# Designing a minibinder for thiamine diphosphokinase

The target is thiamine diphosphokinase from Roseobacteraceae.

Target sequence: MIQPIVHAATPVTLLGGADIDAGDLNMCLRLAPMVVAADGGADHALRAGRSPVAVIGDMDSLTEAARTAFAAVLHPVAEQDTTDFEKCLTRIRAPLILAAGFLGGRLDHTLSTLGVLARLRACHVVLVTRDDVCVLLPAGESLWPLAAGLRLGVLPLGAARVSSAGLRWDLNDRAMAPDGLVSSSNAVASDPVRLQVAGPVLLTLPRQAAGVVTDVVLGR

Starting binder sequence: SLVEFYEKQFERYDKSHKKFVKYFKEEGADDETIEALKEEREEYKEEIEGMIEEAKEEEEEEQ

Predicted complex (target, then binder):
């Protein structure tokens, strides 16, 4: 069992090394003020004038400025077969991780981030980009208070079965897979949306839904 | 213990935060920026103190 580096009773903002829009960063910090950085994500904290509680990773992409500024909270992790995202997720214990800077850069990093989410079944991790907020759906039933008209994606990350109520194109016990059925460009038809899920399924929503998504993950 | 974990977590953060404030002062940051950094520290201090109190109560209940 991996020992945690960070243990929090409140939401955590996790910063990665891909580009982060300033508006997204500010939103994440309002929703989850405790900051952790994954290696080069520490430069985002430095530029934003925020002091992370930990910097976790193999430390190969930090600037000297961030290394100097955050020296007391550097936690090198020498695992060779894991990404910095995975190194962080296995070492942060928190009710919610709001992660920015892990998607939208290099495609291989984006795909590996989604793979980690699916492999770890990390339903408490919410990924943020300029346009999207994404979360892995919990197994079984979940209810999502979402306004009618919002765009919505139901995207399998592996073999899955999904049923829904309240979508423009509802799913009725459908087998889904990354190389099979996916439901991109769906929309909310009625509030709330009900989803019944088996297997790893990513829910995608407009970035403006981040508050609702965090509330659902926290059981609010 | 979880109490000792939280105390160590804050101690490392506080050491780093002091250096971070010094870094920003040396870079010429205005008073508003420095005050925002101090507020950040106080908010986190309050949060960690709450987690410590909850951890102490749980230890007492388990006895």
């Amino acid at each position: 069992m991996i020992q945690p580096i960070v243990h929090a009773a409140t939401p955590v903002t996790l910063l990665g090394g891909a580009d982060i829009d300033a508006g997204d960063l500010n939103m994440c910090l309002r929703l989850a003020p405790m900051v952790v950085a994954a290696d080069g994500g520490a430069d985002h904290a430095l530029r934003a004038g925020r002091s992370p509680v930990a910097v976790i990773g193999d430390m190969d992409s930090l600037t000297e400025a961030a290394r100097t500024a955050f020296a007391a909270v550097l936690h090198p992790v020498a695992e060779q077969d894991t990404t910095d995202f995975e190194k962080c997720l296995t070492r942060i214990r928190a009710p919610l991780i709001l992660a920015a800077g892990f998607l939208g850069g290099r495609l291989d990093h984006t795909l590996s981030t989604l793979g980690v989410l699916a492999r770890l079944r990390a339903c408490h991790v919410v990924l943020v980009t300029r346009d999207d907020v994404c979360v892995l759906l919990p197994a079984g039933e979940s209810l999502w208070p979402l306004a009618a008209g919002l765009r919505l994606g139901v995207l399998p990350l592996g073999a899955a079965r999904v049923s829904s109520a309240g979508l423009r194109w509802d799913l009725n016990d459908r087998a889904m897979a990354p190389d099979g059925l996916v439901s991109s460009s769906n929309a909310v038809a009625s509030d709330p949306v009900r989803l019944q899920v088996a297997g790893p399924v990513l829910l995608t929503l407009p970035r403006q839904a981040a508050g609702v998504v965090t509330d659902v993950v926290l059981g609010r | 213990s979880l109490v000792e974990f939280y105390e160590k977590q804050f101690e490392r953060y506080d050491k780093s935060h002091k250096k971070f404030v010094k870094y920003f002062k040396e870079e010429g940051a205005d008073d508003e920026t420095i005050e925002a950094l101090k507020e950040e520290r106080e908010e986190y201090k309050e949060e960690i103190e709450g987690m410590i109190e909850e951890a102490k109560e749980e230890e007492e209940e388990e006895q």

Every structure and outcome here comes from comparing computer predictions, and nothing is measured.

## 1. Glu40Gln

Problem: Predict the consequence of Glu40Gln, in the binder's second helix, for target engagement. The starting design is the reference.

Solution: Probably stronger engagement. Glu40 forms a salt bridge with target Arg50 and a hydrogen bond to the backbone of target Ser51. Gln40 gives up the salt bridge but still rests against Arg50, and it hydrogen-bonds to the target backbone at both Gly49 and Ser51. Binder Leu37 also settles against Gly49. An amide can donate hydrogen bonds as well as accept them, which may suit this loop better than a charge does. This variant becomes the reference.

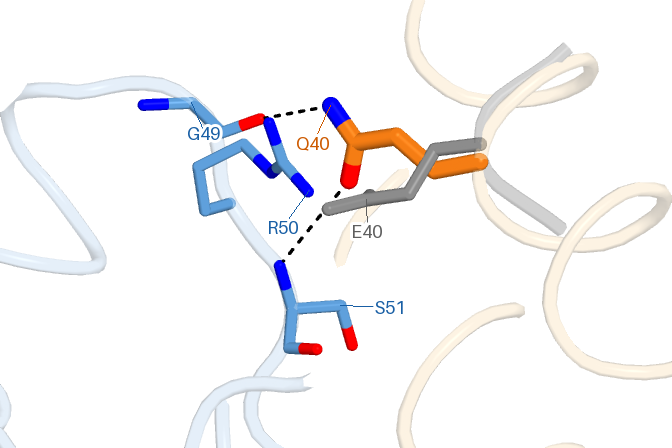
Glu40Gln beside target Gly49, Arg50 and Ser51, with the old side chain in gray, the new one in orange and target residues in blue. In every panel, a dashed line is a polar contact in that particular model; the text goes by what most predictions agree on, which may be fewer bonds.

## 2. Lys19Glu and Tyr23Trp

Problem: Sort the first-helix pair Lys19Glu and Tyr23Trp into one of three bins: stronger binder, weaker binder, or no change.

Solution: A much weaker binder, by prediction. In the reference, Lys19 only grazes target Ala69, while Tyr23 lies against target Leu46. The variant cannot be placed reliably on the target, so there are no new contacts to read. The bulkier ring or the reversed charge could be responsible. Neither edit is kept.

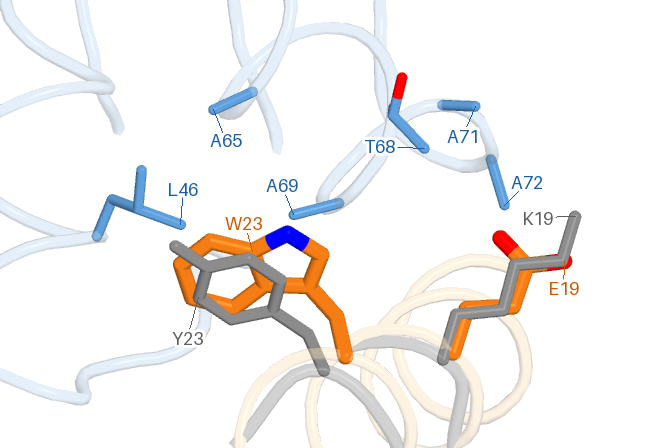
Tyr23Trp and Lys19Glu near target Leu46, Ala65, Thr68 and Ala69.

## 3. Ser16Pro and Tyr44Phe

Problem: Do Ser16Pro in the first helix and Tyr44Phe in the second weaken the interaction between the binder and the target?

Solution: Yes, the predicted interaction weakens sharply. Ser16 sits against target Ala72 and Val73, and Tyr44 against target Met34 and Val53, but the variant has no dependable bound structure. Proline lacks the backbone NH that a helix relies on, which makes it the natural suspect. Still, Tyr44 loses its hydroxyl at the same time, so the blame cannot be assigned. The reference stands.

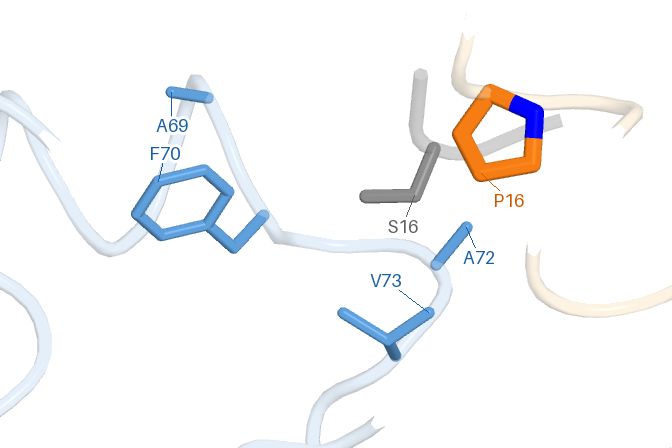
Ser16Pro near target Ala69, Phe70, Ala72 and Val73.

## 4. Met51Arg

Problem: Real talk, is Met51Arg, in the binder's second helix, bad news for binding?

Solution: Yes, predicted binding suffers badly. Met51 lies against target Ala8 and Ala9, and with arginine there the prediction finds no convincing way to dock the binder. This reference may depend on that small nonpolar contact, though no new contacts are available to confirm it. Methionine stays.

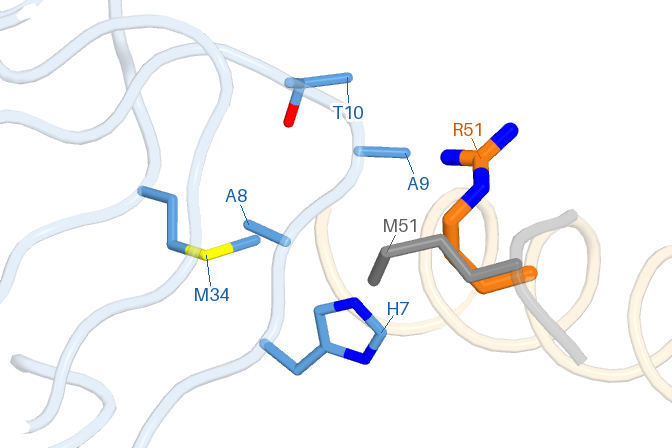
Met51Arg near target His7, Ala8, Ala9, Thr10 and Met34.

## 5. Phe20Asn

Problem: What does Phe20Asn, in the first helix, do to target engagement?

Solution: Probably much weaker engagement. Phe20 nestles among target Leu46, Gly49, Arg50, Ser51 and Phe70, and the variant's placement is too uncertain to interpret. A short, polar asparagine presumably cannot fill a site lined partly by leucine and phenylalanine, and it is costly to pull away from water. The edit is dropped.

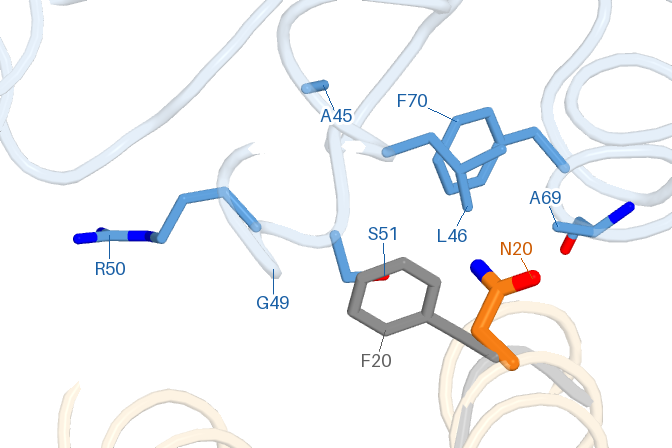
Phe20Asn, laid onto the reference's pose, with target Leu46, Gly49, Arg50, Ser51 and Phe70.

## 6. Phe24His

Problem: Where does Phe24His, in the first helix, belong: stronger binder, weaker binder, or no change?

Solution: A much stronger binder, as modelled. Phe24 simply leans on target Gly49, whereas His24 hydrogen-bonds to the backbone of target Leu46. That backbone seems to reward a polar partner, which a phenyl ring cannot be.

Contacts shift elsewhere too. Binder Ser16 gains a hydrogen bond to the backbone of target Ala69 and binder Lys19 closes against the same residue, while binder Arg12 stops pressing on target His75. This variant is the new reference.

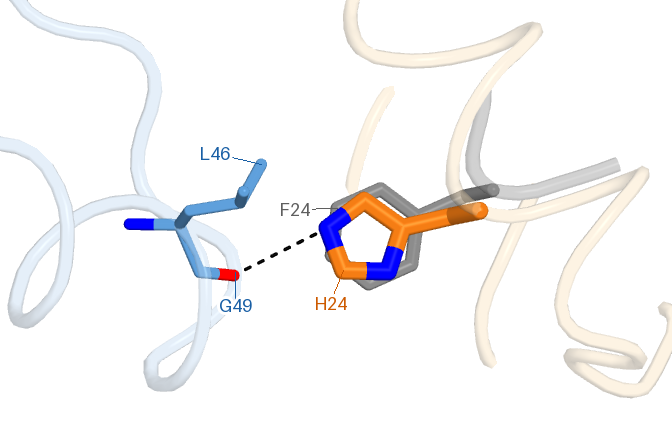
Phe24His beside target Leu46 and Gly49.

## 7. Phe20Leu and Glu47Tyr

Problem: Do Phe20Leu in the first helix and Glu47Tyr in the second loosen the binder's hold on the target?

Solution: No, the predicted interaction tightens. Leu20 touches the same target residues as Phe20, suggesting that this site needs nonpolar bulk but can do without a ring. Glu47 hydrogen-bonds to target Thr10. Tyr47 bonds to the backbone of target Ala9 instead and lies against Thr10 and Met34.

Binder His17 gains packing and a hydrogen bond with target Ser51, and binder His24 now touches Gly49. In exchange, binder Phe5 leaves target Pro4, while binder Tyr6 loses its packing on target His7 and Gln9 its bond to that residue's backbone. The edits arrive together, so neither earns the credit alone. Both enter the reference.

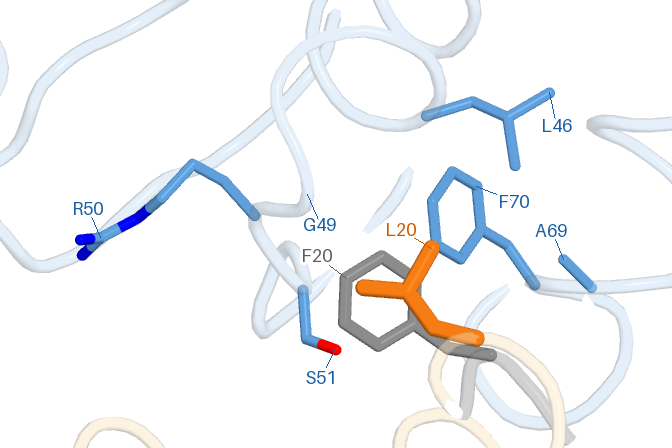
Phe20Leu among target Leu46, Gly49, Arg50, Ser51 and Phe70.

## 8. Lys19Ala and Met51Arg

Problem: Are Lys19Ala and Met51Arg, one on each helix, bad news for binding?

Solution: No, the prediction is neutral news. Ala19 touches target Ala69 as Lys19 does, so the long charged side chain appears dispensable. Arg51 takes over methionine's contact with target Ala9. The collapse of variant 4 does not recur, perhaps because the interface now has more support elsewhere. With no gain, the reference is unchanged.

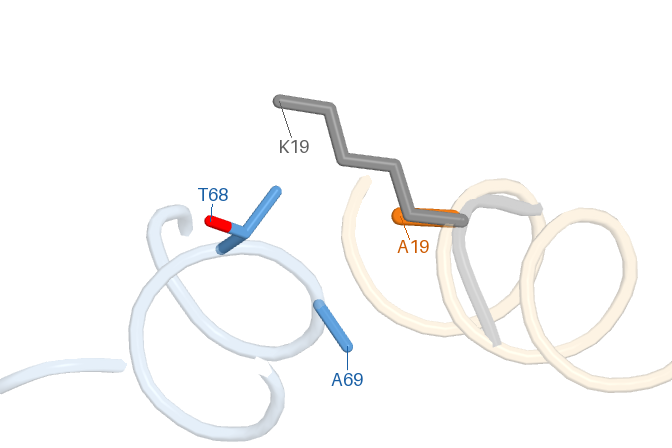
Lys19Ala beside target Thr68 and Ala69.

## 9. His17Asn and Met51Arg

Problem: Predict how His17Asn in the first helix, together with Met51Arg in the second, affects target engagement.

Solution: Probably no change in engagement. Asn17 keeps the hydrogen bond to target Ser51 but loses histidine's packing, and Arg51 again touches target Ala9. Binder Arg12 trades its bond to the backbone of target Ala72 for one to His75. Binder Tyr13 reaches target Pro52, and binder Tyr23 reaches target Ala65. These rearrangements bring no net benefit, and neither edit is adopted.

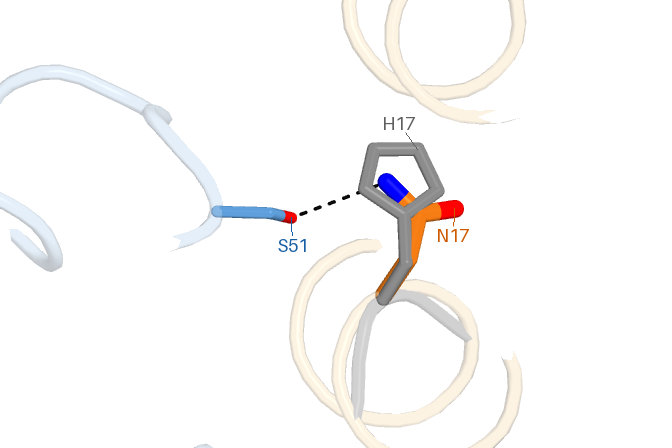
His17Asn beside target Ser51.

## 10. Ser16Ala

Problem: Sort Ser16Ala, in the first helix, as a stronger binder, a weaker binder, or no change.

Solution: No predicted change. Ser16 hydrogen-bonds to the backbone of target Ala69 and touches Val73. Ala16 loses the bond but fits against both Phe70 and Val73. The extra nonpolar contact, along with alanine's liking for helices, plausibly offsets the missing hydroxyl. The reference keeps serine.

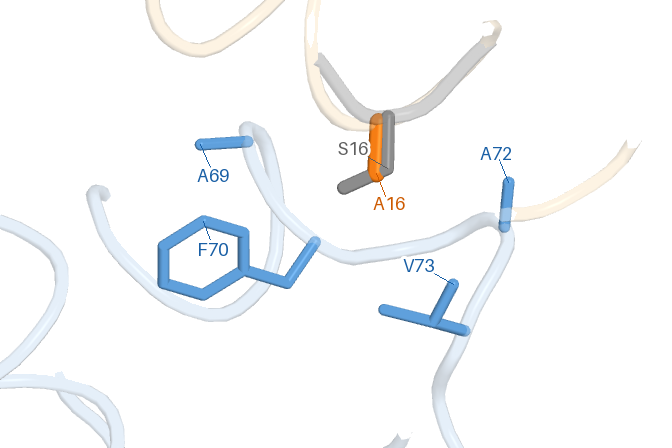
Ser16Ala near target Ala69, Phe70, Ala72 and Val73.

## 11. Gln40Glu

Problem: Does Gln40Glu, which restores the starting residue in the second helix, weaken the interaction?

Solution: Yes, it weakens the modelled interaction. Glu40 recovers the salt bridge with target Arg50 and keeps the bond to the Ser51 backbone, but the bond to the Gly49 backbone disappears. Binder His17 also loses its hydrogen bond to target Ser51. As in variant 1, the amide's hydrogen bonding seems worth more here than a pair of opposite charges. Gln40 stays.

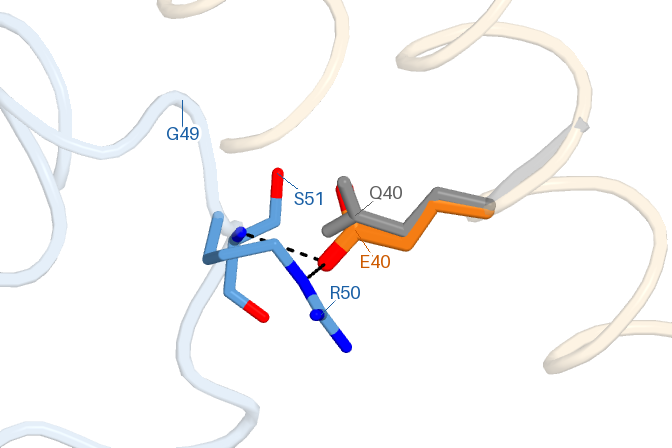
Gln40Glu beside target Gly49, Arg50 and Ser51.

## 12. Met51Arg

Problem: Real talk, does Met51Arg on its own hurt binding in the present reference?

Solution: No, it is predicted to be neutral. Both side chains rest on target Ala9, arginine presumably through the hydrocarbon part of its chain. In variant 4, the same edit is severely damaging in a reference whose methionine also touches target Ala8. The contacts do not fully explain the difference, but the predicted effect of an edit clearly depends on the design around it. Met51 is retained.

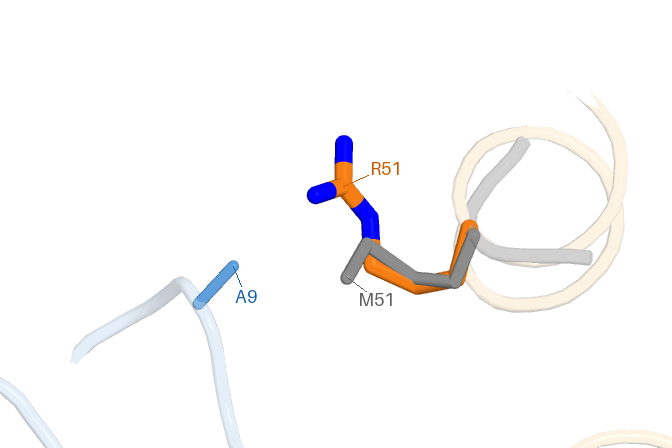
Met51Arg beside target Ala9.

## 13. His24Gln

Problem: What consequence do you expect from His24Gln, in the first helix, for target engagement?

Solution: Probably no change. Gln24 preserves the hydrogen bond to the backbone of target Leu46, although it lacks histidine's contact with Gly49. Histidine and glutamine can both donate a hydrogen bond and phenylalanine cannot, which supports the idea that this bond matters more than the ring. The reference keeps His24.

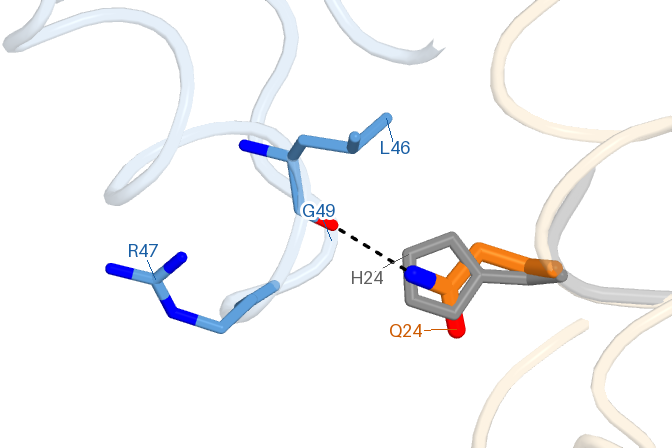
His24Gln near target Leu46, Arg47 and Gly49.

## 14. Leu2Val and Phe5Leu

Problem: Which bin takes Leu2Val and Phe5Leu, at the start of the first helix: stronger binder, weaker binder, or no change?

Solution: No change, according to the prediction. Leu2 merely brushes target His7, while Phe5 lies against Ile5 and His7. Neither smaller replacement keeps a lasting contact with the target, and binder Tyr6 loses its hydrogen bond to His7. Shedding all this at no evident cost suggests that this end of the helix contributes little. Neither edit is carried forward.

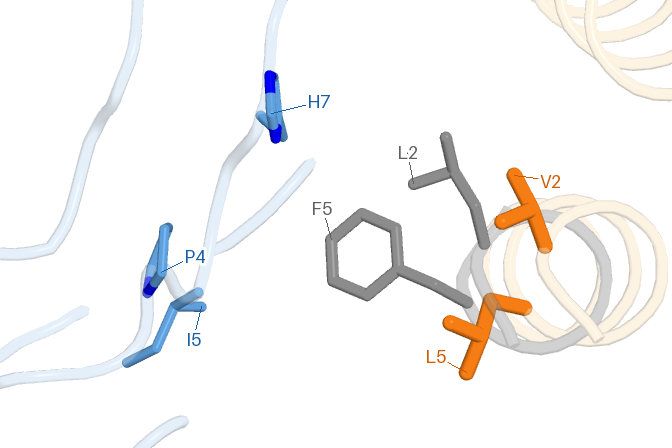
Phe5Leu and Leu2Val near target Pro4, Ile5 and His7.

## 15. Tyr13Ile

Problem: Does Tyr13Ile, in the first helix, weaken the interaction between binder and target?

Solution: Yes, the computed interaction is weaker. Tyr13 spans target Ser51 and Val53, whereas Ile13 reaches only Val53. Binder Tyr44 picks up contacts with target Met34 and Ser51, including a hydrogen bond to the Ser51 backbone, but these do not make up the loss. A short, branched side chain probably covers this stretch less well than a broad ring. Tyr13 remains.

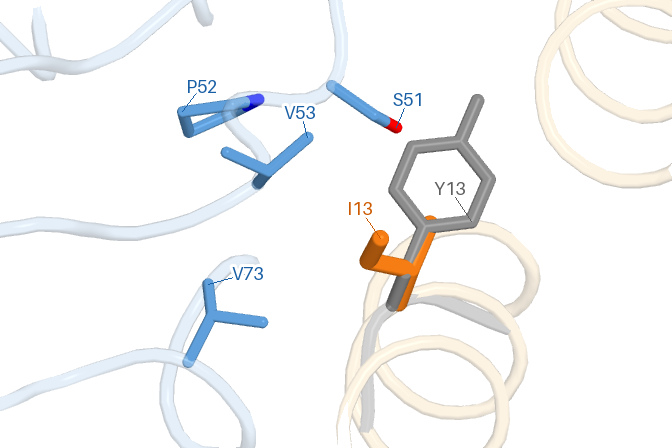
Tyr13Ile near target Ser51, Pro52, Val53 and Val73.

## 16. Tyr13Trp

Problem: Is Tyr13Trp, at the same position, bad news for binding?

Solution: No, the news is neutral for predicted binding. Trp13 covers target Ser51 and Val53 as tyrosine does, and adds a hydrogen bond to the Ser51 backbone. Taken with the isoleucine result, this points to a preference for a large aromatic side chain. The added bond brings no clear advantage, so the reference holds.

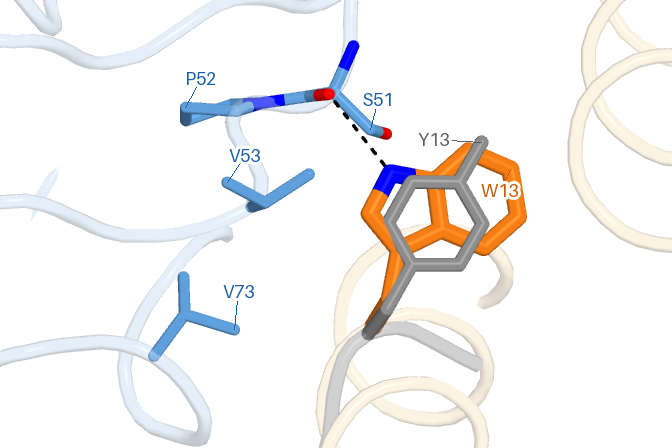
Tyr13Trp near target Ser51, Pro52, Val53 and Val73.

## 17. Phe5Met

Problem: Predict what Phe5Met, early in the first helix, means for target engagement.

Solution: Engagement is probably unchanged. Met5 stays against target His7 but lets go of Ile5, and binder Tyr6 again loses its hydrogen bond to His7. This agrees with variant 14, where contacts with the target's N-terminal loop also appear expendable. The edit is not taken up.

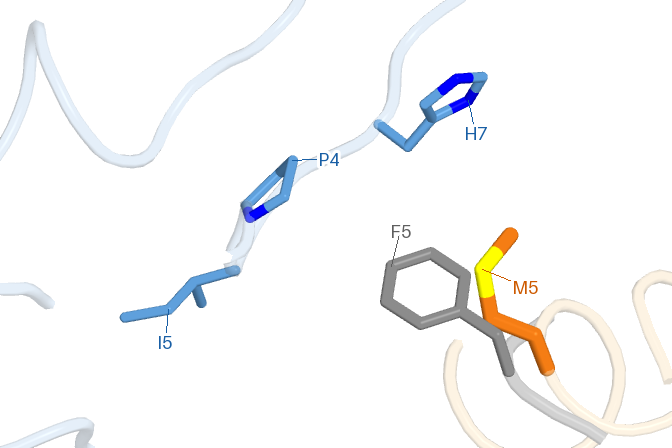
Phe5Met near target Pro4, Ile5 and His7.

## 18. Arg12Gln

Problem: Sort Arg12Gln, in the first helix, into stronger binder, weaker binder, or no change.

Solution: No change is predicted. Arg12 hydrogen-bonds to the target backbone at Ala72 and Leu74, while the shorter Gln12 only skims Ala72 and Val73. The contacts alone do not explain why this costs so little. Possibly the price of holding a flexible arginine still cancels what its bonds provide. The reference keeps Arg12.

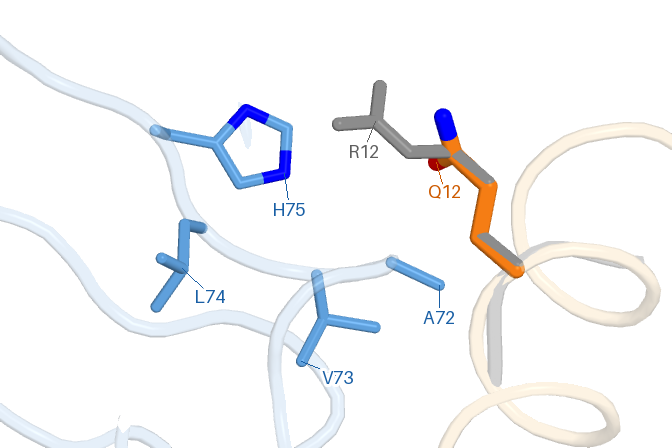
Arg12Gln near target Ala72, Val73, Leu74 and His75.

## What this target wants from a binder

The best design overall is variant 7, which carries Phe20Leu, Phe24His, Glu40Gln and Glu47Tyr. It has a confidently modelled interface and is predicted to bind far better than the starting design.

Final binder sequence: SLVEFYEKQFERYDKSHKKLVKYHKEEGADDETIEALKEQREEYKEYIEGMIEEAKEEEEEEQ

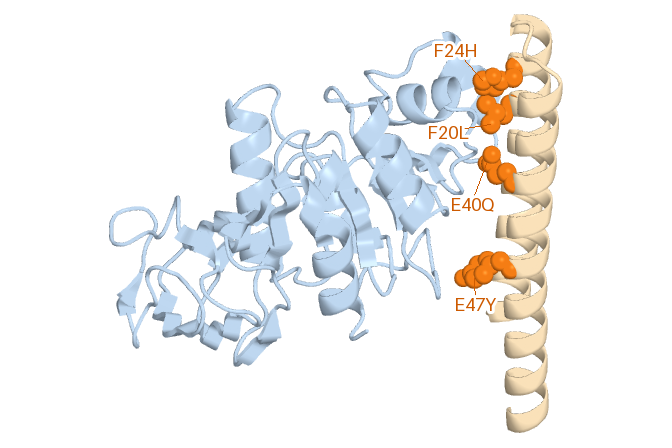
The final complex, with the target in pale blue, the binder in pale orange and the side chains that differ from the start as orange spheres.

The predictions favor a binder built around the target's stretch from Leu46 to Val53. Binder position 20 needs a substantial nonpolar side chain, leucine or phenylalanine, to sit between target Leu46, Phe70 and the Gly49 loop. Position 13 does best with tyrosine or tryptophan across target Ser51 and Val53. Neutral hydrogen-bond donors are favored against the nearby target backbone: histidine or glutamine at position 24 for Leu46, and glutamine at position 40 for Gly49 and Ser51. Tyr47 extends the interface to target Ala9, Thr10 and Met34, though its benefit is seen only together with Leu20.

Binder positions 2, 5, 12, 17 and 19 tolerate some substitution in the final design, and position 16 accepts alanine. Arginine at position 51 is tolerated only in the improved interface.

The predictions argue against asparagine at position 20, isoleucine at 13 and glutamate at 40, despite its salt bridge. They also disfavor Lys19Glu with Tyr23Trp, and Ser16Pro with Tyr44Phe, although the culprit within each pair is unresolved.